The target is a fibrinogen C-terminal domain-containing protein. Its binding site is a stretch of beta strands and neighbouring loops, rich in aromatic side chains, and the binder is a 92-residue minibinder. All structures and binding effects described here are computed, and none has been measured.

Target sequence: MAYMGLETINLSDYVSPEPINRNFAKLDPLGLDYVISRGTSGDWWFRKWKSGRLECGVDFRDFGDQAAVNWHGWFATKNYLNFGAYPQAFRSKPFVMITYMGDARNSNRSSFVFQRANTSTTRSPDFYLCDVTNATWRPYCGIYVCGNV

Starting binder: MSRKKIYIYIRNKDGEILKNYSEFPGGSGELFIQLSQFPSLDDAIRQLKRFFKKALKDGEELVFRVVDDDDDDDDNAEIYTFDLSDFDDDDD

Structure prediction before any mutation:
Amino acid sequence: MAYMGLETINLSDYVSPEPINRNFAKLDPLGLDYVISRGTSGDWWFRKWKSGRLECGVDFRDFGDQAAVNWHGWFATKNYLNFGAYPQAFRSKPFVMITYMGDARNSNRSSFVFQRANTSTTRSPDFYLCDVTNATWRPYCGIYVCGNV
Amino acid sequence: MSRKKIYIYIRNKDGEILKNYSEFPGGSGELFIQLSQFPSLDDAIRQLKRFFKKALKDGEELVFRVVDDDDDDDDNAEIYTFDLSDFDDDDD
Repeated sequence: MAYMGLETINLSDYVSPEPINRNFAKLDPLGLDYVISRGTSGDWWFRKWKSGRLECGVDFRDFGDQAAVNWHGWFATKNYLNFGAYPQAFRSKPFVMITYMGDARNSNRSSFVFQRANTSTTRSPDFYLCDVTNATWRPYCGIYVCGNV
Repeated sequence: MSRKKIYIYIRNKDGEILKNYSEFPGGSGELFIQLSQFPSLDDAIRQLKRFFKKALKDGEELVFRVVDDDDDDDDNAEIYTFDLSDFDDDDD
């Protein structure tokens, strides 16, 4: 009995990889995707998929002391922050999500991440933190990036 | 599925931008909040309205310009505009 267009392998068949390989050839164009490689580079993790999709990120980074400056009546980090270069360049500008994960000095501090437009295939965009509190940050942040290579 | 960016500013009734939160003094280029940080667009708008309420004065409008992550065409933007009359009990 043929199953989803695949060849049936019978007890009477010769011992041969050929019918198995033909079934694999039928499955490959169905668009099955899977991780073909993964690793780390510093505190960056990455994984690459058969389709050419690359994901990478940093789960948790301590950005140290970040001075606050007035920003239209609120407060923002004085200097921009970024995660630096990606472990591997993308073919086109990837999607980037940066997450504020808390402040070491004030666990109740809630900040929004304002990121700059992503114009690079090789480096993470700059970002700033903003909230109502006029105090030096010690922020923990993470980043998730995905796109094609 | 498209991911979205939120640009934020306050303008007067003549349309002049008074406070541009999408342009930071120490750098050039556009700043935005990535919508994927929130469970939904409605939730993002609610939280951002509450956050920016104190910066809004009589005769001013708070504006959120929402676009797809890979499309900055103004013709495709969703525009949300609020003045002080739009902030009731549920906005605190």

In the starting model, the binder's third strand (L31 to Q34) runs alongside target F114 to R116. Its first helix faces target W74 and F112, while the loop holding Y21 and F24 covers target W71. Each mutant is made from, and compared with, the best design so far, called the parent.

The R3S/P25D mutant is expected to be a weaker binder. Serine at binder position 3 removes a positive charge close to target R53 and still touches target F95. In the binder's 21–30 loop, however, D25 gives up proline's contact with target W71, and F24 leaves target W71 and Y128. The disturbed loop may outweigh any relief from charge repulsion.

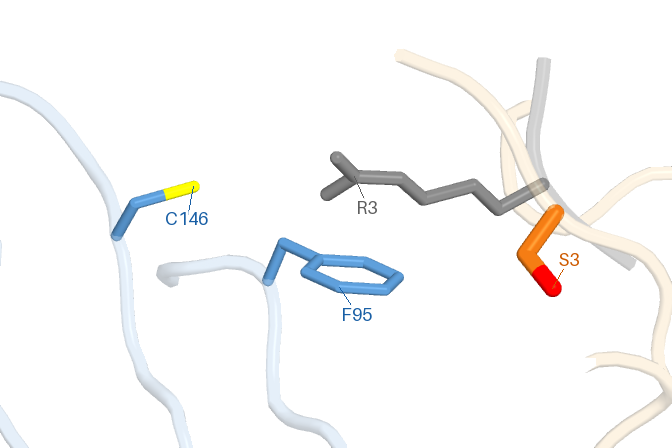
R3S beside target F95 and C146, with the old side chain gray, the new one orange and target residues blue. In every panel, a dashed line is a polar contact in that particular model; the discussion ignores those that don't recur across predictions.

G26W/G27W, in the same loop, is predicted to bind more weakly. Binder W26 finds no lasting partner, and W27 rests against target Y80, where glycine only grazed target R116. Two large rings add little contact, and they may restrict a turn that relies on glycine's flexibility.

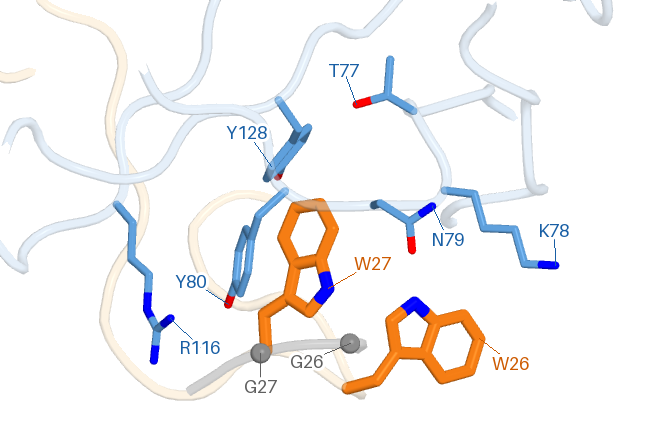
G27W and G26W near target K78, Y80, R116 and Y128.

E23A/F24Q is expected to reduce affinity. Binder position 23 had only a faint contact to lose, but F24 lay against target W71, A76 and Y128. Glutamine instead hydrogen bonds to target Y80 and R116, and binder E30 loses its backbone bond with target A117. Polar contacts seem a poor trade for a ring among aromatics, though F24Q is not tested alone.

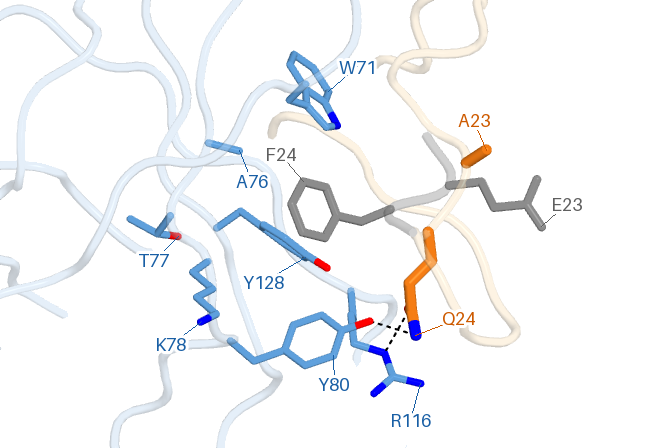
F24Q and E23A with target W71, A76, Y80, R116 and Y128.

Q34D, on the binder's third strand, is predicted to be damaging. Glutamine lies against target F95 and hydrogen bonds to the backbone of target V96. Aspartate is shorter, charged and unable to donate a side-chain hydrogen bond, and it hardly reaches the target.

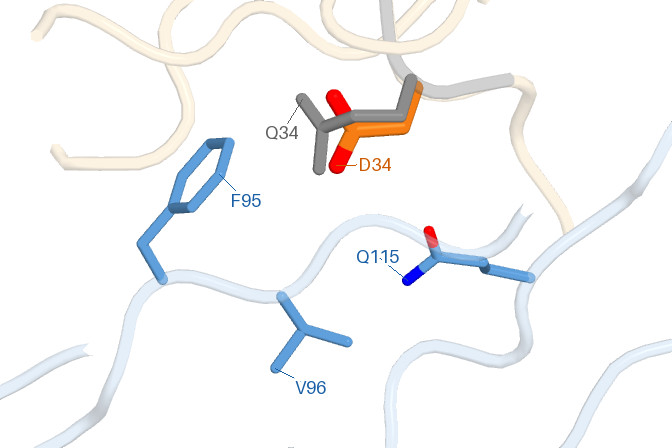
Q34D with target F95, V96 and Q115.

F32D/S36T is far less likely to bind, by the model. In the parent, binder F32 pairs its backbone with target Q115 and lays its ring along target Q115, R116 and A117, while loop residue S36 just brushes target F95 and M97. The mutant cannot be placed reliably. Losing the ring for aspartate, a poor strand former, is the likelier cause, although the replacements are not separated.

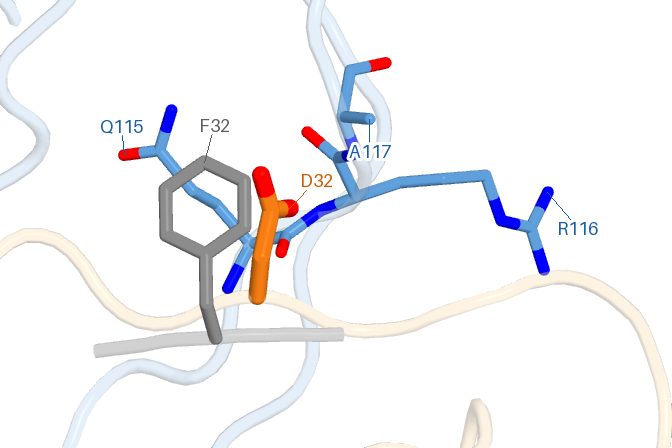
F32D, laid onto the parent's pose, beside target Q115, R116 and A117.

E30P is expected to enhance affinity, and it becomes the parent. Binder position 30, just before the third strand, keeps its backbone hydrogen bond with target A117, and the proline ring now nestles against that alanine. Proline also restricts the backbone, which may hold the entrance to the strand in a suitable shape.

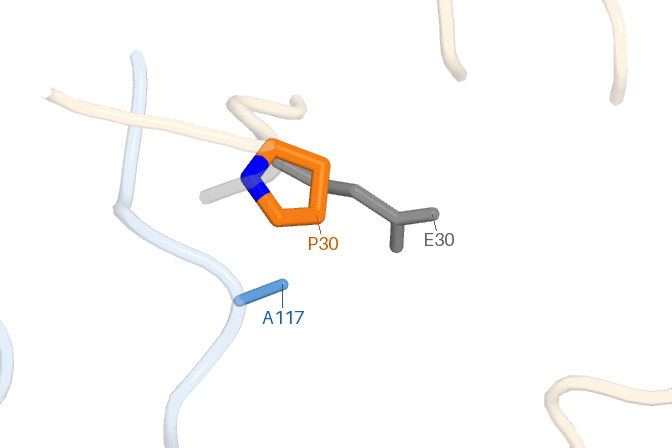
E30P beside target A117.

I33A/F51L is predicted to bind much more weakly. On the binder's third strand, isoleucine covered target F112 and F114, whereas alanine scarcely meets the surface. On the helix, leucine keeps target W74 and F112 but loses phenylalanine's reach to D131 and V132. Shrinking both side chains probably leaves this hydrophobic patch underfilled.

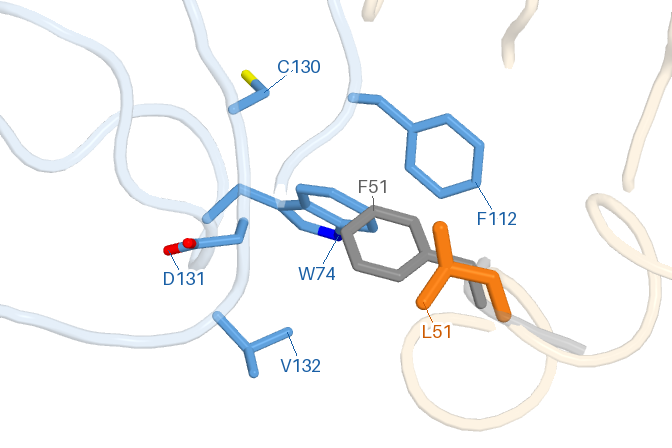
F51L with target W74, F112, C130, D131 and V132.

F51K alone is expected to be a weaker binder. The lysine chain still lies along target W74 and F112, but contact with target D131 and V132 goes, as does binder K54's contact with target W74. A flexible, charged side chain appears to be a poor stand-in for a flat ring here.

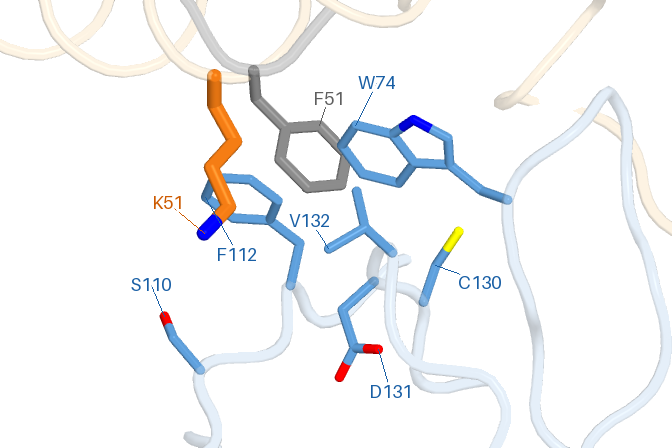
F51K with target W74, S110, F112, D131 and V132.

S28Y/Q34G is predicted to be very damaging. In the binder's loop, serine hydrogen bonded to target Y128; tyrosine bonds to target R116 and D126 and leans on R116 and Y128. Glycine at 34, meanwhile, loses contact with target F95, V96 and M97 and may loosen the strand. Together with Q34D, this points to the loss of glutamine, though tyrosine could share the blame.

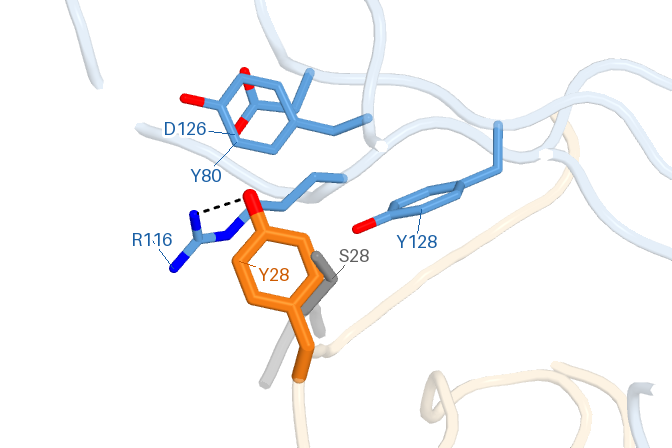
S28Y with target Y80, R116, D126 and Y128.

F32I/F52L is much less likely to bind, by the model. Binder F32 had rested on target Q115 and A117, and the helix residue F52 on target W74. Both replacements are hydrophobic, yet no dependable binding arrangement emerges. Ring shape may matter at either position or at both.

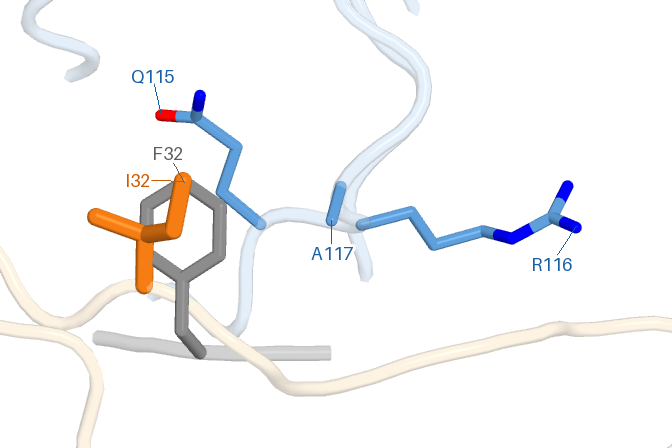
F32I with target Q115, R116 and A117.

E23A/F51M is expected to reduce affinity. Binder A23 gains a backbone hydrogen bond to target W71. Methionine keeps target W74, F112 and D131 but misses V132, and binder P30 loses its backbone bond with target A117. The result fits a preference for phenylalanine at 51, although alanine's share is unknown.

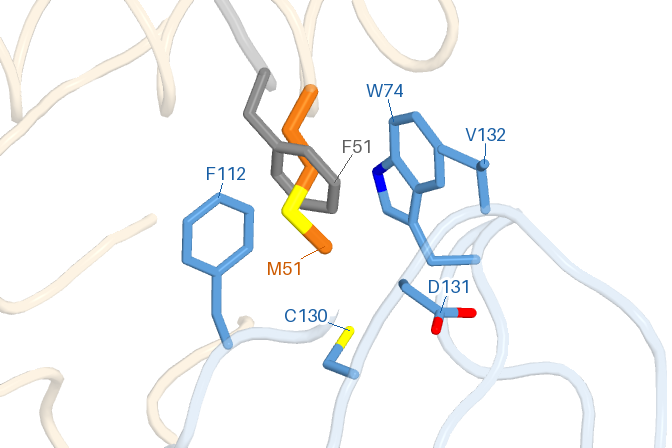
F51M with target W74, F112, C130, D131 and V132.

E23K/A55V is predicted to be advantageous, and both replacements are carried forward. Binder K23 makes a backbone hydrogen bond to target W71, which glutamate only skimmed. On the helix, valine extends alanine's contact with target W74 to G73, and binder L31 now reaches target W71. A23 made the same backbone bond in a mutant predicted to be weaker, so valine's snugger fit is an appealing explanation, but neither replacement is tested alone.

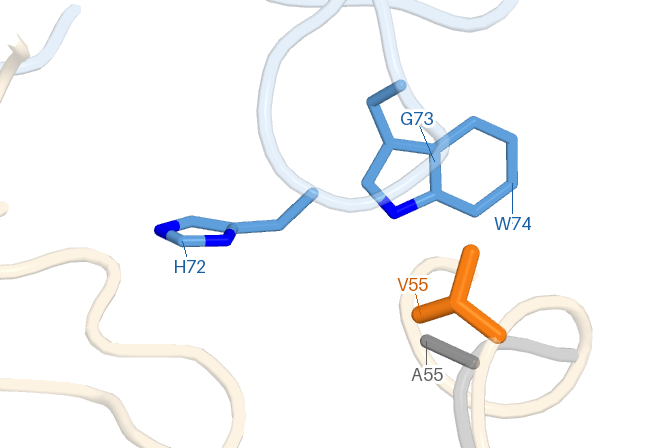
A55V with target H72, G73 and W74.

L31I is predicted to bind more weakly than this new parent. Isoleucine keeps leucine's partners, target W71, F114, R116 and Y128, and adds Q115. Elsewhere, binder S28 loses its backbone bond to target R116, and binder Q34 slips off target F95 and M97. Branching closer to the backbone may nudge the strand out of place.

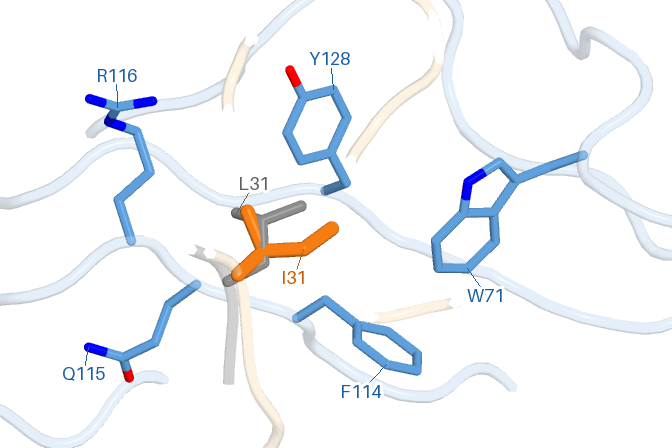
L31I with target W71, F114, Q115, R116 and Y128.

G27D is expected to be a weaker binder. Aspartate in the binder's loop forms a salt bridge with target R116, which glycine hardly touched, and a hydrogen bond to target Y128. However, the backbone bond from binder S28 to target R116 disappears, as does binder Q34's contact with target M97. As with tryptophan here, a side chain may cost the loop its preferred shape.

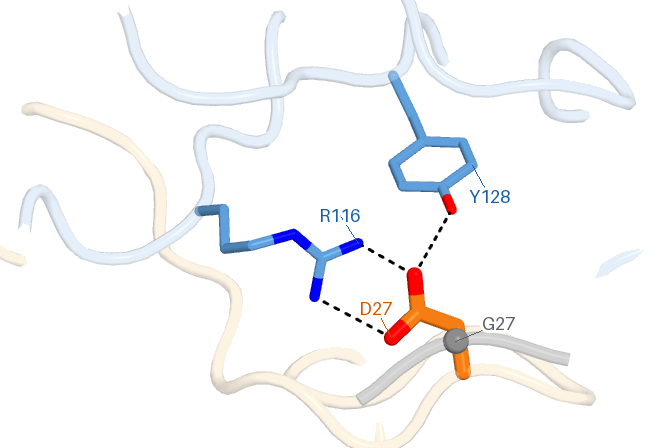
G27D with target R116 and Y128.

N20D/D88S is predicted to be tolerated, with about the same result as the parent, which is kept. Position 20, on the binder's second strand, bonds to target H72 through its backbone, and aspartate does so just as asparagine did. Binder position 88 has no steady contact before or after.

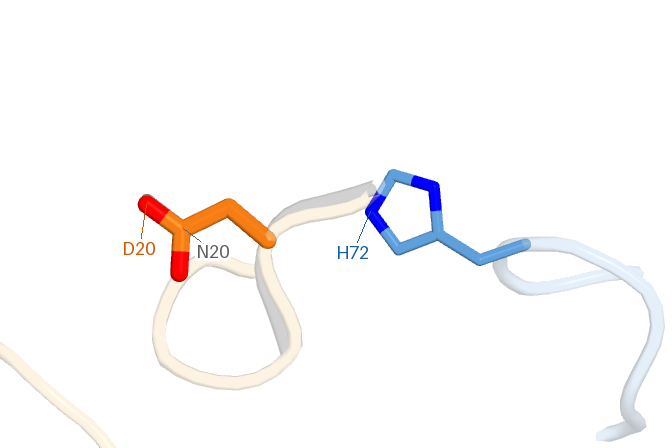
N20D beside target H72.

F51K, now in the parent carrying K23 and V55, is expected to reduce affinity greatly. This time the lysine forms a salt bridge with target D131 and a hydrogen bond to target S110, while still touching W74, F112 and V132. It loses target C130, and binder N20, P30 and Q34 also give up contacts. The new polar bonds apparently cannot repay the loss of the ring and the cost of partly burying a charge.

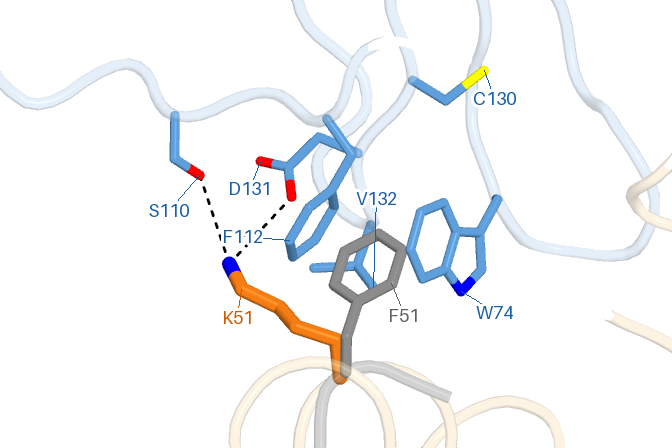
F51K with target W74, S110, F112, C130, D131 and V132.

The best design overall carries E23K/E30P/A55V. Its interface is modelled with confidence, and it is predicted to bind more tightly than the starting design.

Final binder: MSRKKIYIYIRNKDGEILKNYSKFPGGSGPLFIQLSQFPSLDDAIRQLKRFFKKVLKDGEELVFRVVDDDDDDDDNAEIYTFDLSDFDDDDD

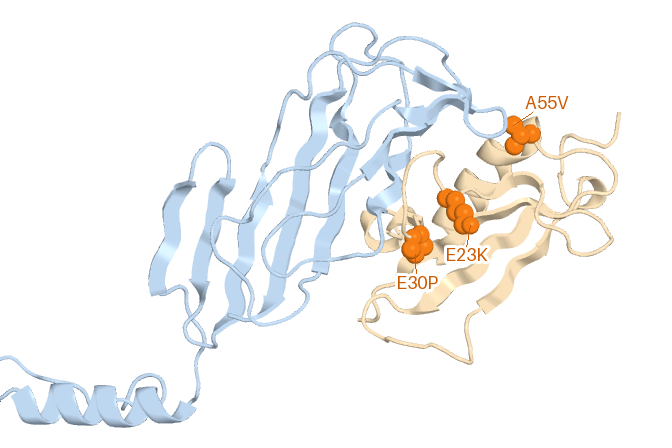
The final complex, with the target pale blue, the binder pale orange and side chains that differ from the start as orange spheres.

The predictions favor a binder that covers this target's aromatic surface with closely fitting hydrophobic side chains. On the helix, that means phenylalanine at 51, against target W74, F112 and C130 to V132. On the third strand, it means leucine at 31 and glutamine at 34, which reaches target F95 and M97, with proline at 30 leading in beside target A117.

Evidence from paired replacements also favors keeping binder F24 against target W71 and Y128, F32 along Q115 to A117, I33 over F112 and F114, and F52 beside W74. Valine at 55 and lysine at 23 are favored as a pair.

The models argue against shortening these anchoring side chains, putting a charge at binder position 32, 34 or 51, or replacing the glycine at 27. New salt bridges at 27 and 51 both come with weaker predicted binding, so an added polar contact is worth pursuing only if the hydrophobic fit and backbone hydrogen bonds around it survive.